# Side-chain swaps in a nanobody against an anti-anti-sigma factor

The target is an anti-anti-sigma factor from Allokutzneria albata: MIRLPLSGVLNMASAPEVLRRVHRAVASAPRGTCVVLDLDDVVLLAAAGLTTLVAARQFGRAVGVPVRFVCTQPRLVKLIRQCGLEDELPVHHDAPTAVRGLPPAPRSPQ

The starting nanobody, numbered sequentially along its chain: EVQLVESGGGQVETGGSLRLSCQASGSLSGINLLAWFRQRPGKEREFVATIFQIGNLTTYGSSVKGRFTISRDNAKSTVYLQMNSLKPEDTAVYYCYAATTSSESWGQGTQVTVSS

Structure prediction before any mutation:
């Protein structure tokens, strides 16, 4: 997986840089790799921030690179649900849980 | 539910230019991202260019950056791909892609053929 920690305020002003980071990660991702956006250091998630995260996931889907989300902040998880976006932005408690939708890699010890 | 119709494909010599158009059924204001993908002969579909609604941010695949430009015209509900300095390896079927919050749509594709 490729982990992208996001921080600070996600709004109209910060959205282009977030999307550039996602584009680079998705474009460079090896086949079978997912990109995980970690929201635990996000302070404020404005309406444009929500749309940015949805667009990031849609881009990954179109390219064939899953984009997943990690967030433990109850306030942000609740905000996503209140906006009706729980299906578009499924949020996981941690990175291992976020990647479980992919086939597990073969175990190293045989 | 957004319907997309591509046009502007054709044959062109190496070094030439083409402009692809993709007209959407309805307003572009509900569309989070618009993109062009292509499928080269014997290859999987690959990313070419994207324009995000937020900030009108554009991004490009490394093989086309500097030669191709994506743009949109909201009044005409149309997205464009200006392709300059075309090479034989740009020969492909080009697909328009649109995603709303809840759905995604693909066009049927337009053929671009670049001769030596």
């Amino acid at each position: 997986m490729i982990r992208l920690p996001l921080s600070g305020v996600l709004n109209m002003a910060s959205a282009p840089e977030v999307l550039r980071r996602v584009h680079r990660a998705v474009a460079s991702a090896p086949r079978g790799t997912c990109v995980v956006l970690d929201l635990d250091d996000v302070v404020l998630l404005a309406a444009a921030g929500l749309t940015t995260l949805v667009a990031a996931r849609q881009f990954g889907r179109a390219v064939g690179v899953p984009v997943r989300f990690v967030c433990t902040q109850p306030r942000l998880v609740k905000l996503i649900r209140q906006c009706g976006l729980e299906d578009e932005l499924p949020v996981h408690h941690d990175a291992p849980t976020a990647v479980r939708g992919l086939p597990p890699a073969p175990r190293s010890p045989q | 539910e957004v319907q997309l119709v591509e046009s502007g494909g054709g044959q062109v010599e190496t070094g030439g230019s083409l402009r692809l158009s993709c007209q959407a059924s309805g307003s572009l204001s509900g569309i989070n991202l618009l993109a062009w993908f292509r499928q080269r002969p014997g290859k999987e579909r690959e990313f070419v260019a994207t324009i995000f609604q937020i900030g009108n941010l554009t991004t490009y695949g490394s093989s086309v950056k500097g030669r191709f430009t994506i743009s949109r015209d909201n009044a005409k509900s149309t997205v464009y791909l200006q392709m300059n300095s075309l090479k034989p390896e740009d020969t492909a079927v080009y697909y328009c892609y649109a995603a709303t919050t809840s759905s995604e749509s693909w066009g049927q594709g337009t053929q671009v053929t670049v001769s030596s």

All structures and outcomes here are computed predictions, and none has been confirmed by experiment.

## L33Y/S103E/E104D

What happens with tyrosine in the binder's CDR1 and two acidic swaps in CDR3? Predicted affinity is lower. L33 rests against the target's helical A55, Q58 and F59, while binder S103 and E104 only graze the target. The variant has no reliable pose to show which swap hurts, and the starting design remains the current lead.

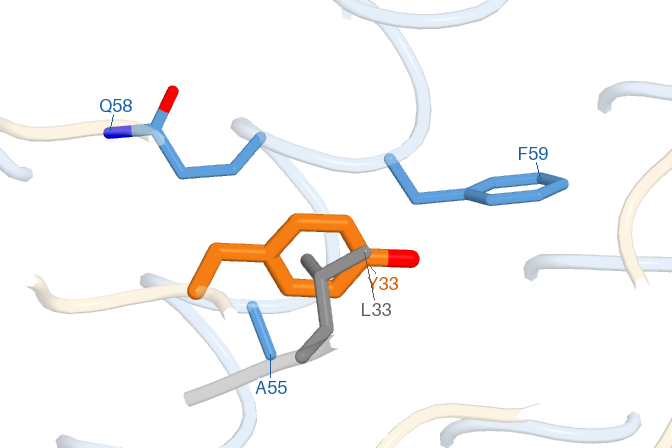
L33Y beside target A55, Q58 and F59, with the old side chain gray, the new one orange and target residues blue. These views use one predicted model apiece and draw its polar contacts as dashes; the description keeps to bonds found in a majority of the models.

## E104Y

Does it matter if CDR3 trades this acid for an aromatic ring? Predicted affinity is about the same. Tyrosine packs against target R61, which glutamate only brushes. Around target Q58, binder Y97 gains a backbone hydrogen bond while N32 loses its bond, so the changes may cancel. The swap is not kept.

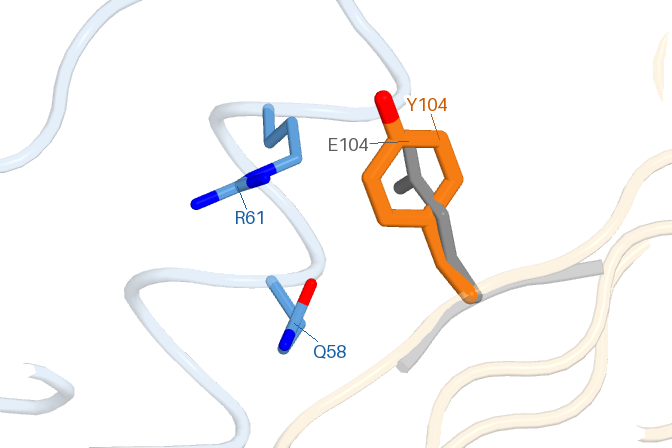
E104Y with target Q58 and R61.

## T50I/F52A/A99G

How does the binder fare with isoleucine and alanine in CDR2, plus glycine in CDR3? It is a far poorer predicted binder, with no dependable pose. In the current lead, T50 touches target F59, A99 touches Q58, and F52 spans L19, A55 and F59. Emptying that hydrophobic patch is a plausible cause, though the swaps are not separated.

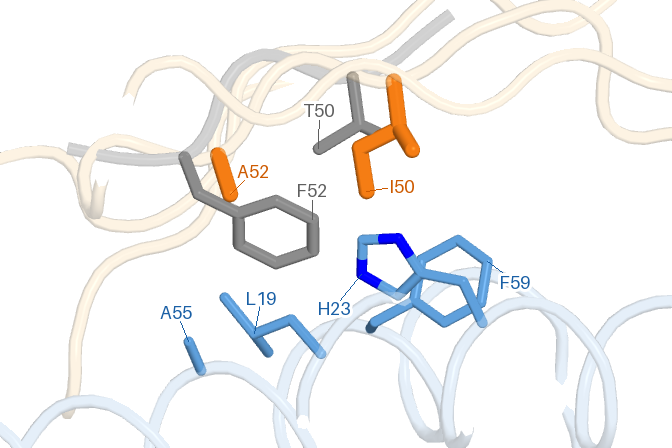
F52A and T50I with target L19, H23, A55 and F59.

## F52Y

What does a single hydroxyl on this CDR2 ring do? The modelled interface improves greatly. Tyrosine keeps the packing on target L19 and A55, gives up F59, and both packs against and hydrogen-bonds to H23. Smaller rearrangements occur around target Q58, but the likely benefit is a ring that suits a greasy surface with a polar histidine at its edge. This variant becomes the current lead.

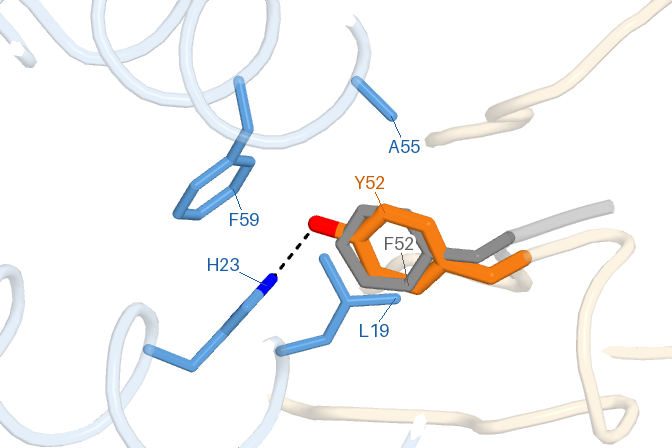
F52Y with target L19, H23, A55 and F59.

## Y52A

And if the same position shrinks to a methyl group? Predicted affinity is much lower, and no trustworthy pose emerges. Alanine can neither cover target L19 and A55 as the ring does nor hydrogen-bond to H23. Because this swap comes alone, it shows how heavily the prediction depends on Y52.

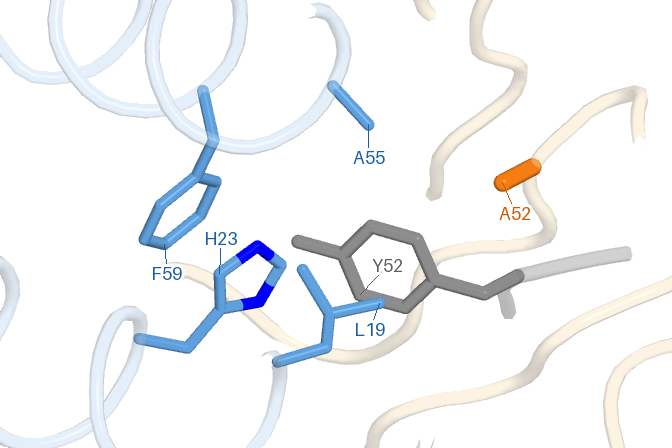
Y52A with target L19, H23, A55 and F59.

## Y52I/L57M

What about two aliphatic replacements in CDR2? The modelled interface deteriorates sharply, leaving the pose uncertain. Isoleucine is hydrophobic but lacks the reach and hydroxyl that Y52 offers target H23. Methionine also replaces a leucine lying on target P16, L19 and R20, so either swap may contribute. The current lead stands.

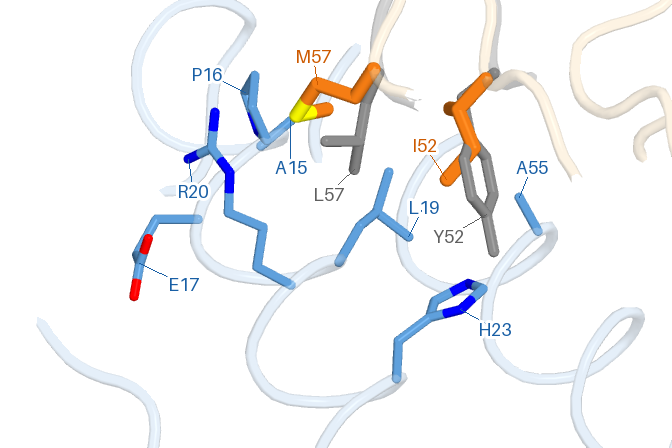
L57M and Y52I, laid onto the earlier pose, near target P16, L19, R20 and H23.

## L33F/Y52W/S102G

Where do larger aromatics in CDR1 and CDR2, with glycine in CDR3, take the design? Predicted affinity hardly moves. W52 covers target L19, A55 and F59 but loses H23. F33 reaches A55 and Q58 as well as F59, and G102 only skims the target. Extra packing may offset the lost hydrogen bond. None of these swaps is kept here.

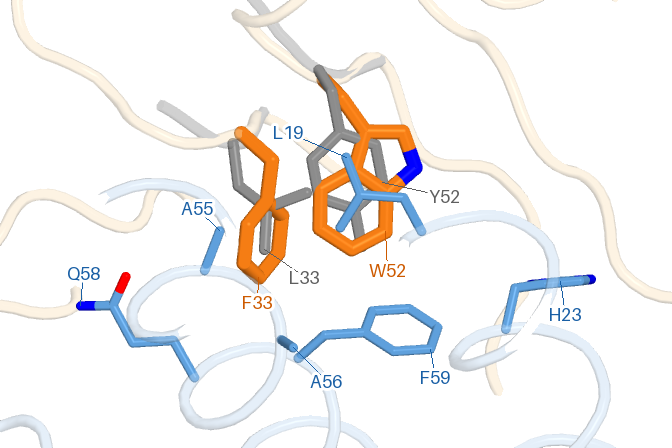
Y52W and L33F with target L19, H23, A55, Q58 and F59.

## L33K/T50V/L57F

How does lysine in CDR1 combine with valine and phenylalanine in CDR2? The result is a much poorer predicted binder that finds no convincing pose. L33 and T50 both touch target F59 in the current lead, and L57 lies along the P16 helix. A charge against F59 could be costly, but it cannot be singled out.

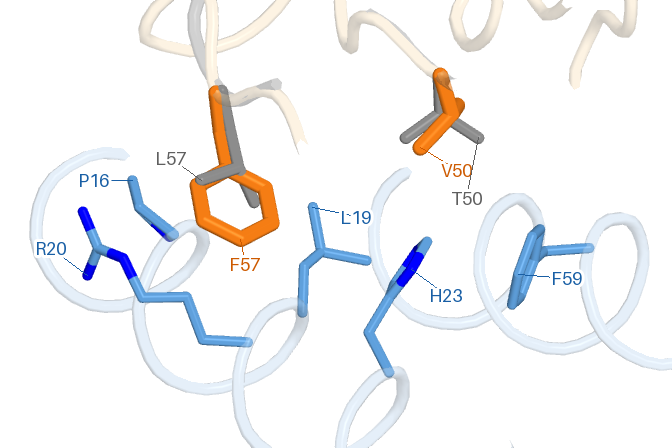
L57F and T50V, laid onto the earlier pose, near target P16, L19, R20, H23 and F59.

## Y52L/T59S

What follows from leucine and serine at these CDR2 positions? Predicted affinity falls a long way, and the pose is unresolved. Binder Y52 and T59 each pack against and hydrogen-bond to target H23. Leucine cannot make that bond, and serine lacks threonine's methyl, so the pair probably weakens the hold on the histidine.

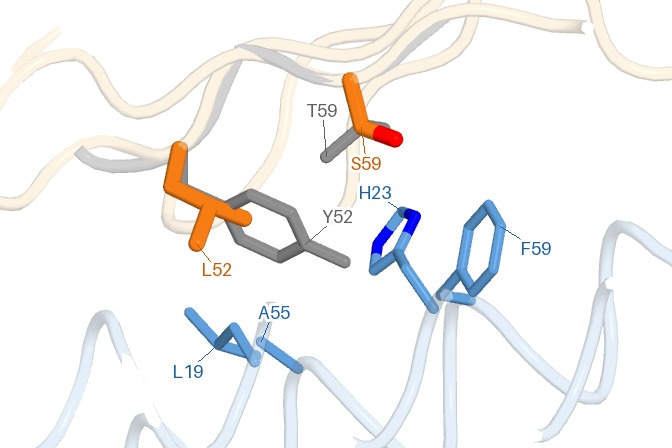
Y52L and T59S, laid onto the earlier pose, with target L19, H23, A55 and F59.

## L33F/G55I

What does added hydrophobic bulk in CDR1 and CDR2 bring? Predicted affinity is higher. F33 packs on target Q58 as well as F59. I55 reaches target A15 and P16, where glycine makes no steady contact, and binder I54 lets go of A15. Covering this nonpolar end of the helix plausibly helps, although neither swap is tested alone. Both pass into the new current lead.

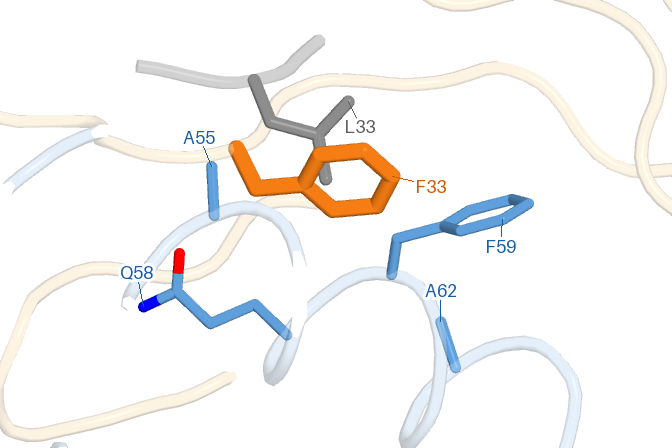
L33F with target A55, Q58, F59 and A62.

## N32T/Y52E/T100N

How is a swap in each CDR received, one of them acidic? The modelled interface deteriorates badly, with no credible pose. Binder N32 and the backbone of T100 hydrogen-bond to target Q58 in the current lead. Glutamate at 52 would put a charge beside nonpolar target L19 and A55, a likely but unisolated penalty.

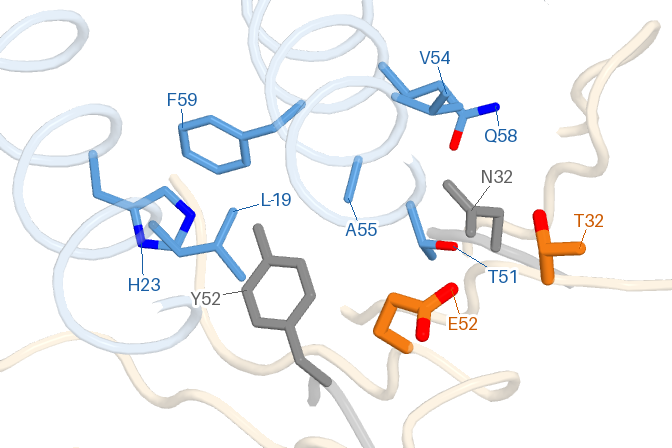
Y52E and N32T with target L19, H23, A55, Q58 and F59.

## F33T/T50K/L57S

What if small polar residues enter CDR1 and CDR2 alongside a lysine? This is a far poorer predicted binder. T33 only grazes target A55, S57 loses P16 and L19, and K50 lies against F59. The pose shifts and binder Y52 parts from target H23. A new salt bridge from binder E104 to target R61 apparently cannot compensate.

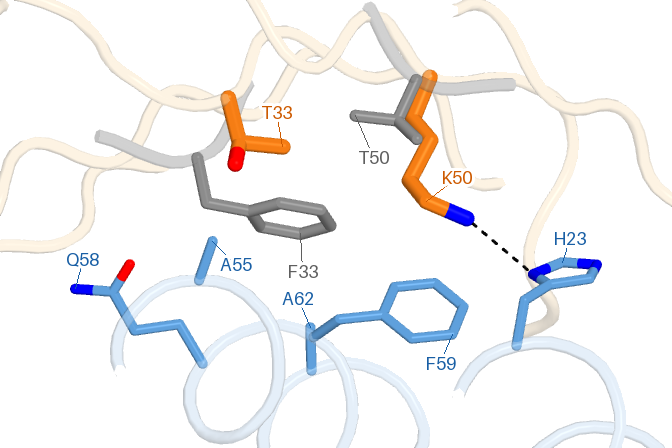
F33T and T50K with target H23, A55, Q58, F59 and A62.

## Y52F/I54N

What comes of restoring phenylalanine in CDR2 with an asparagine nearby? Predicted affinity is far lower, and no pose can be trusted. Removing the hydroxyl forfeits the bond to target H23, consistent with the earlier F52Y result. Binder I54 only brushes target M12, but since the starting design holds a pose with F52, asparagine may add to the damage.

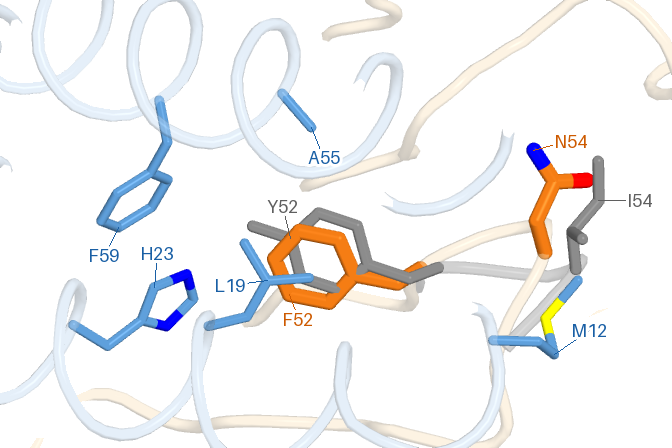
Y52F and I54N with target M12, L19, H23, A55 and F59.

## Y52A/I55P

How do alanine and proline sit together in CDR2? The modelled interface deteriorates severely, with no settled pose. The pair removes the ring facing target H23 and the isoleucine covering A15 and P16. Y52A already causes a large drop alone, so little can be learned about proline.

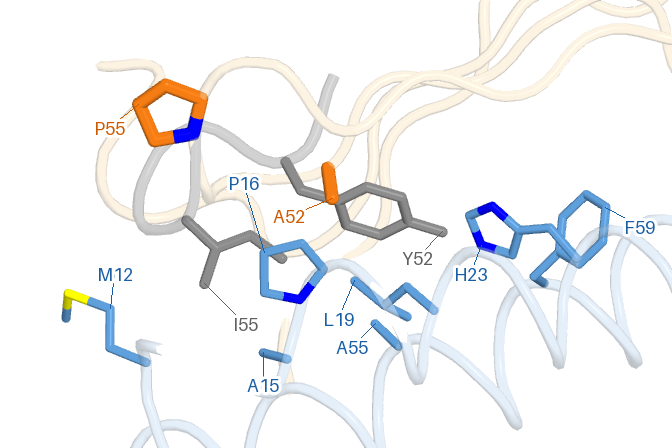
Y52A and I55P with target A15, P16, L19, H23 and A55.

## L57Y

Does tyrosine differ from leucine at this CDR2 site? Predicted affinity is essentially unchanged. Both pack on target P16 and L19, suggesting room for either shape. Binder F33 gains contact with target A55, while the hydrogen bonds from binder N32 and T59 disappear. The current lead keeps leucine.

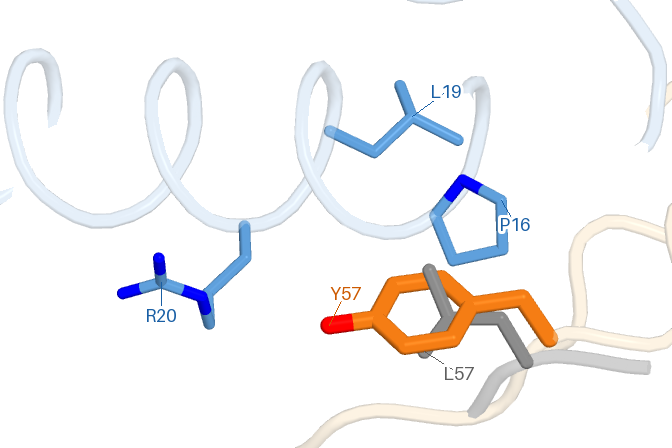
L57Y with target P16, L19 and R20.

## T100K

What does a positive charge do here in CDR3? The modelled interface holds roughly steady. Position 100 hydrogen-bonds to target Q58 through its backbone, which lysine supplies just as threonine does. That probably explains the tolerance, and the swap is not adopted.

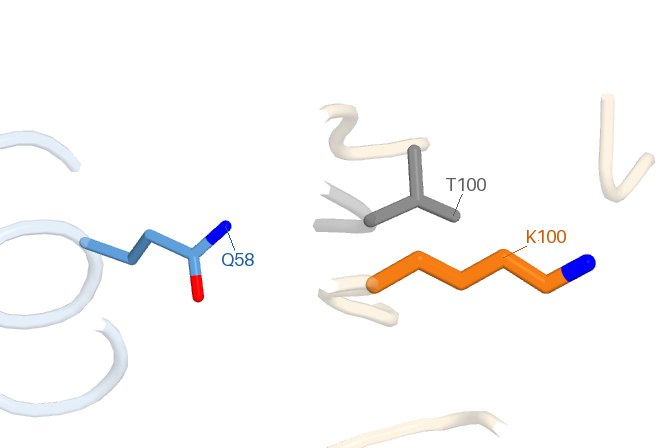
T100K with target Q58.

## L57Y/T100K/S102G

What happens when those two swaps join glycine in CDR3? The variant is a better predicted binder and becomes the current lead. Y57 and K100 keep their predecessors' contacts, and G102 only grazes target Q58 and E88. Binder E104 now packs against and hydrogen-bonds to Q58, and F33 gains A55, though T59 loses its bond to H23. Glycine may let the loop settle differently, but it is never tested alone, so the credit belongs to the combination.

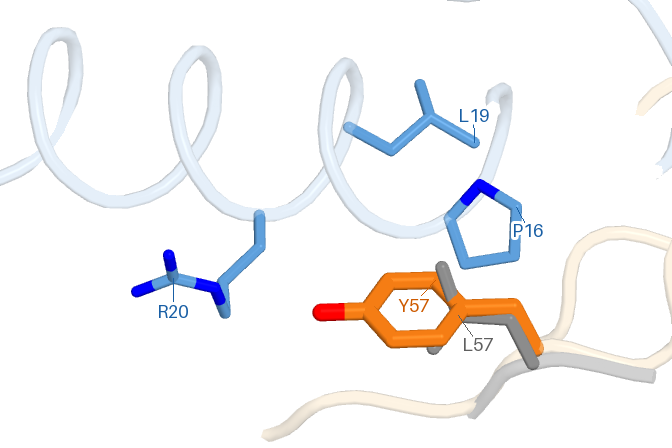
L57Y with target P16, L19 and R20.

## What this target wants

The best design carries L33F/F52Y/G55I/L57Y/T100K/S102G. It is a far better predicted binder than the start, with a confidently modelled interface.

Its sequence is: EVQLVESGGGQVETGGSLRLSCQASGSLSGINFLAWFRQRPGKEREFVATIYQIINYTTYGSSVKGRFTISRDNAKSTVYLQMNSLKPEDTAVYYCYAAKTGSESWGQGTQVTVSS

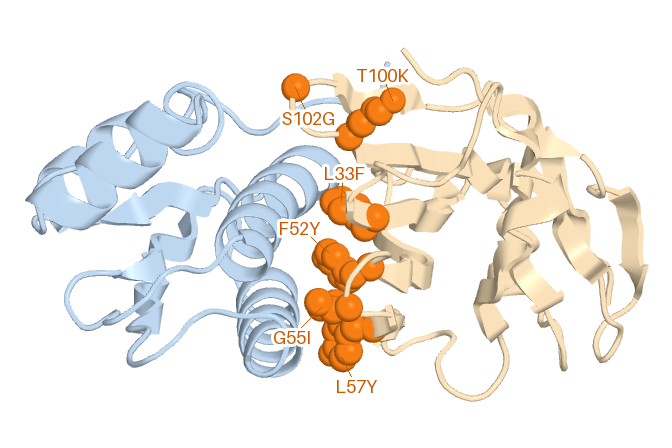
The final complex, with the target pale blue, the binder pale orange and the changed side chains as orange spheres.

The predictions favor, above all, an aromatic ring at binder position 52. Tyrosine has the clearest support, packing on target L19 and A55 while bonding to H23. Tryptophan is tolerated alongside other swaps.

Around it, they favor hydrophobic cover: phenylalanine at binder 33 against target A55, Q58 and F59, isoleucine at 55 over A15 and P16, and leucine or tyrosine at 57 on P16 and L19. The binder's framework F37 and F47, never varied, extend that cover to target A62, V63 and H23.

Polar contacts complete the modelled interface. Binder N32, E104 and the backbone at 100 bond to target Q58, while binder E44 and E104 form salt bridges with target R31 and R61, respectively. Positions 100 and 104 each tolerate a quite different side chain, and glycine at 102 is favored in combination.

The predictions argue against small, aliphatic or acidic residues at binder 52. They also discourage polar or charged residues at 33 and replacing T50, though most of these warnings rest on swaps made together.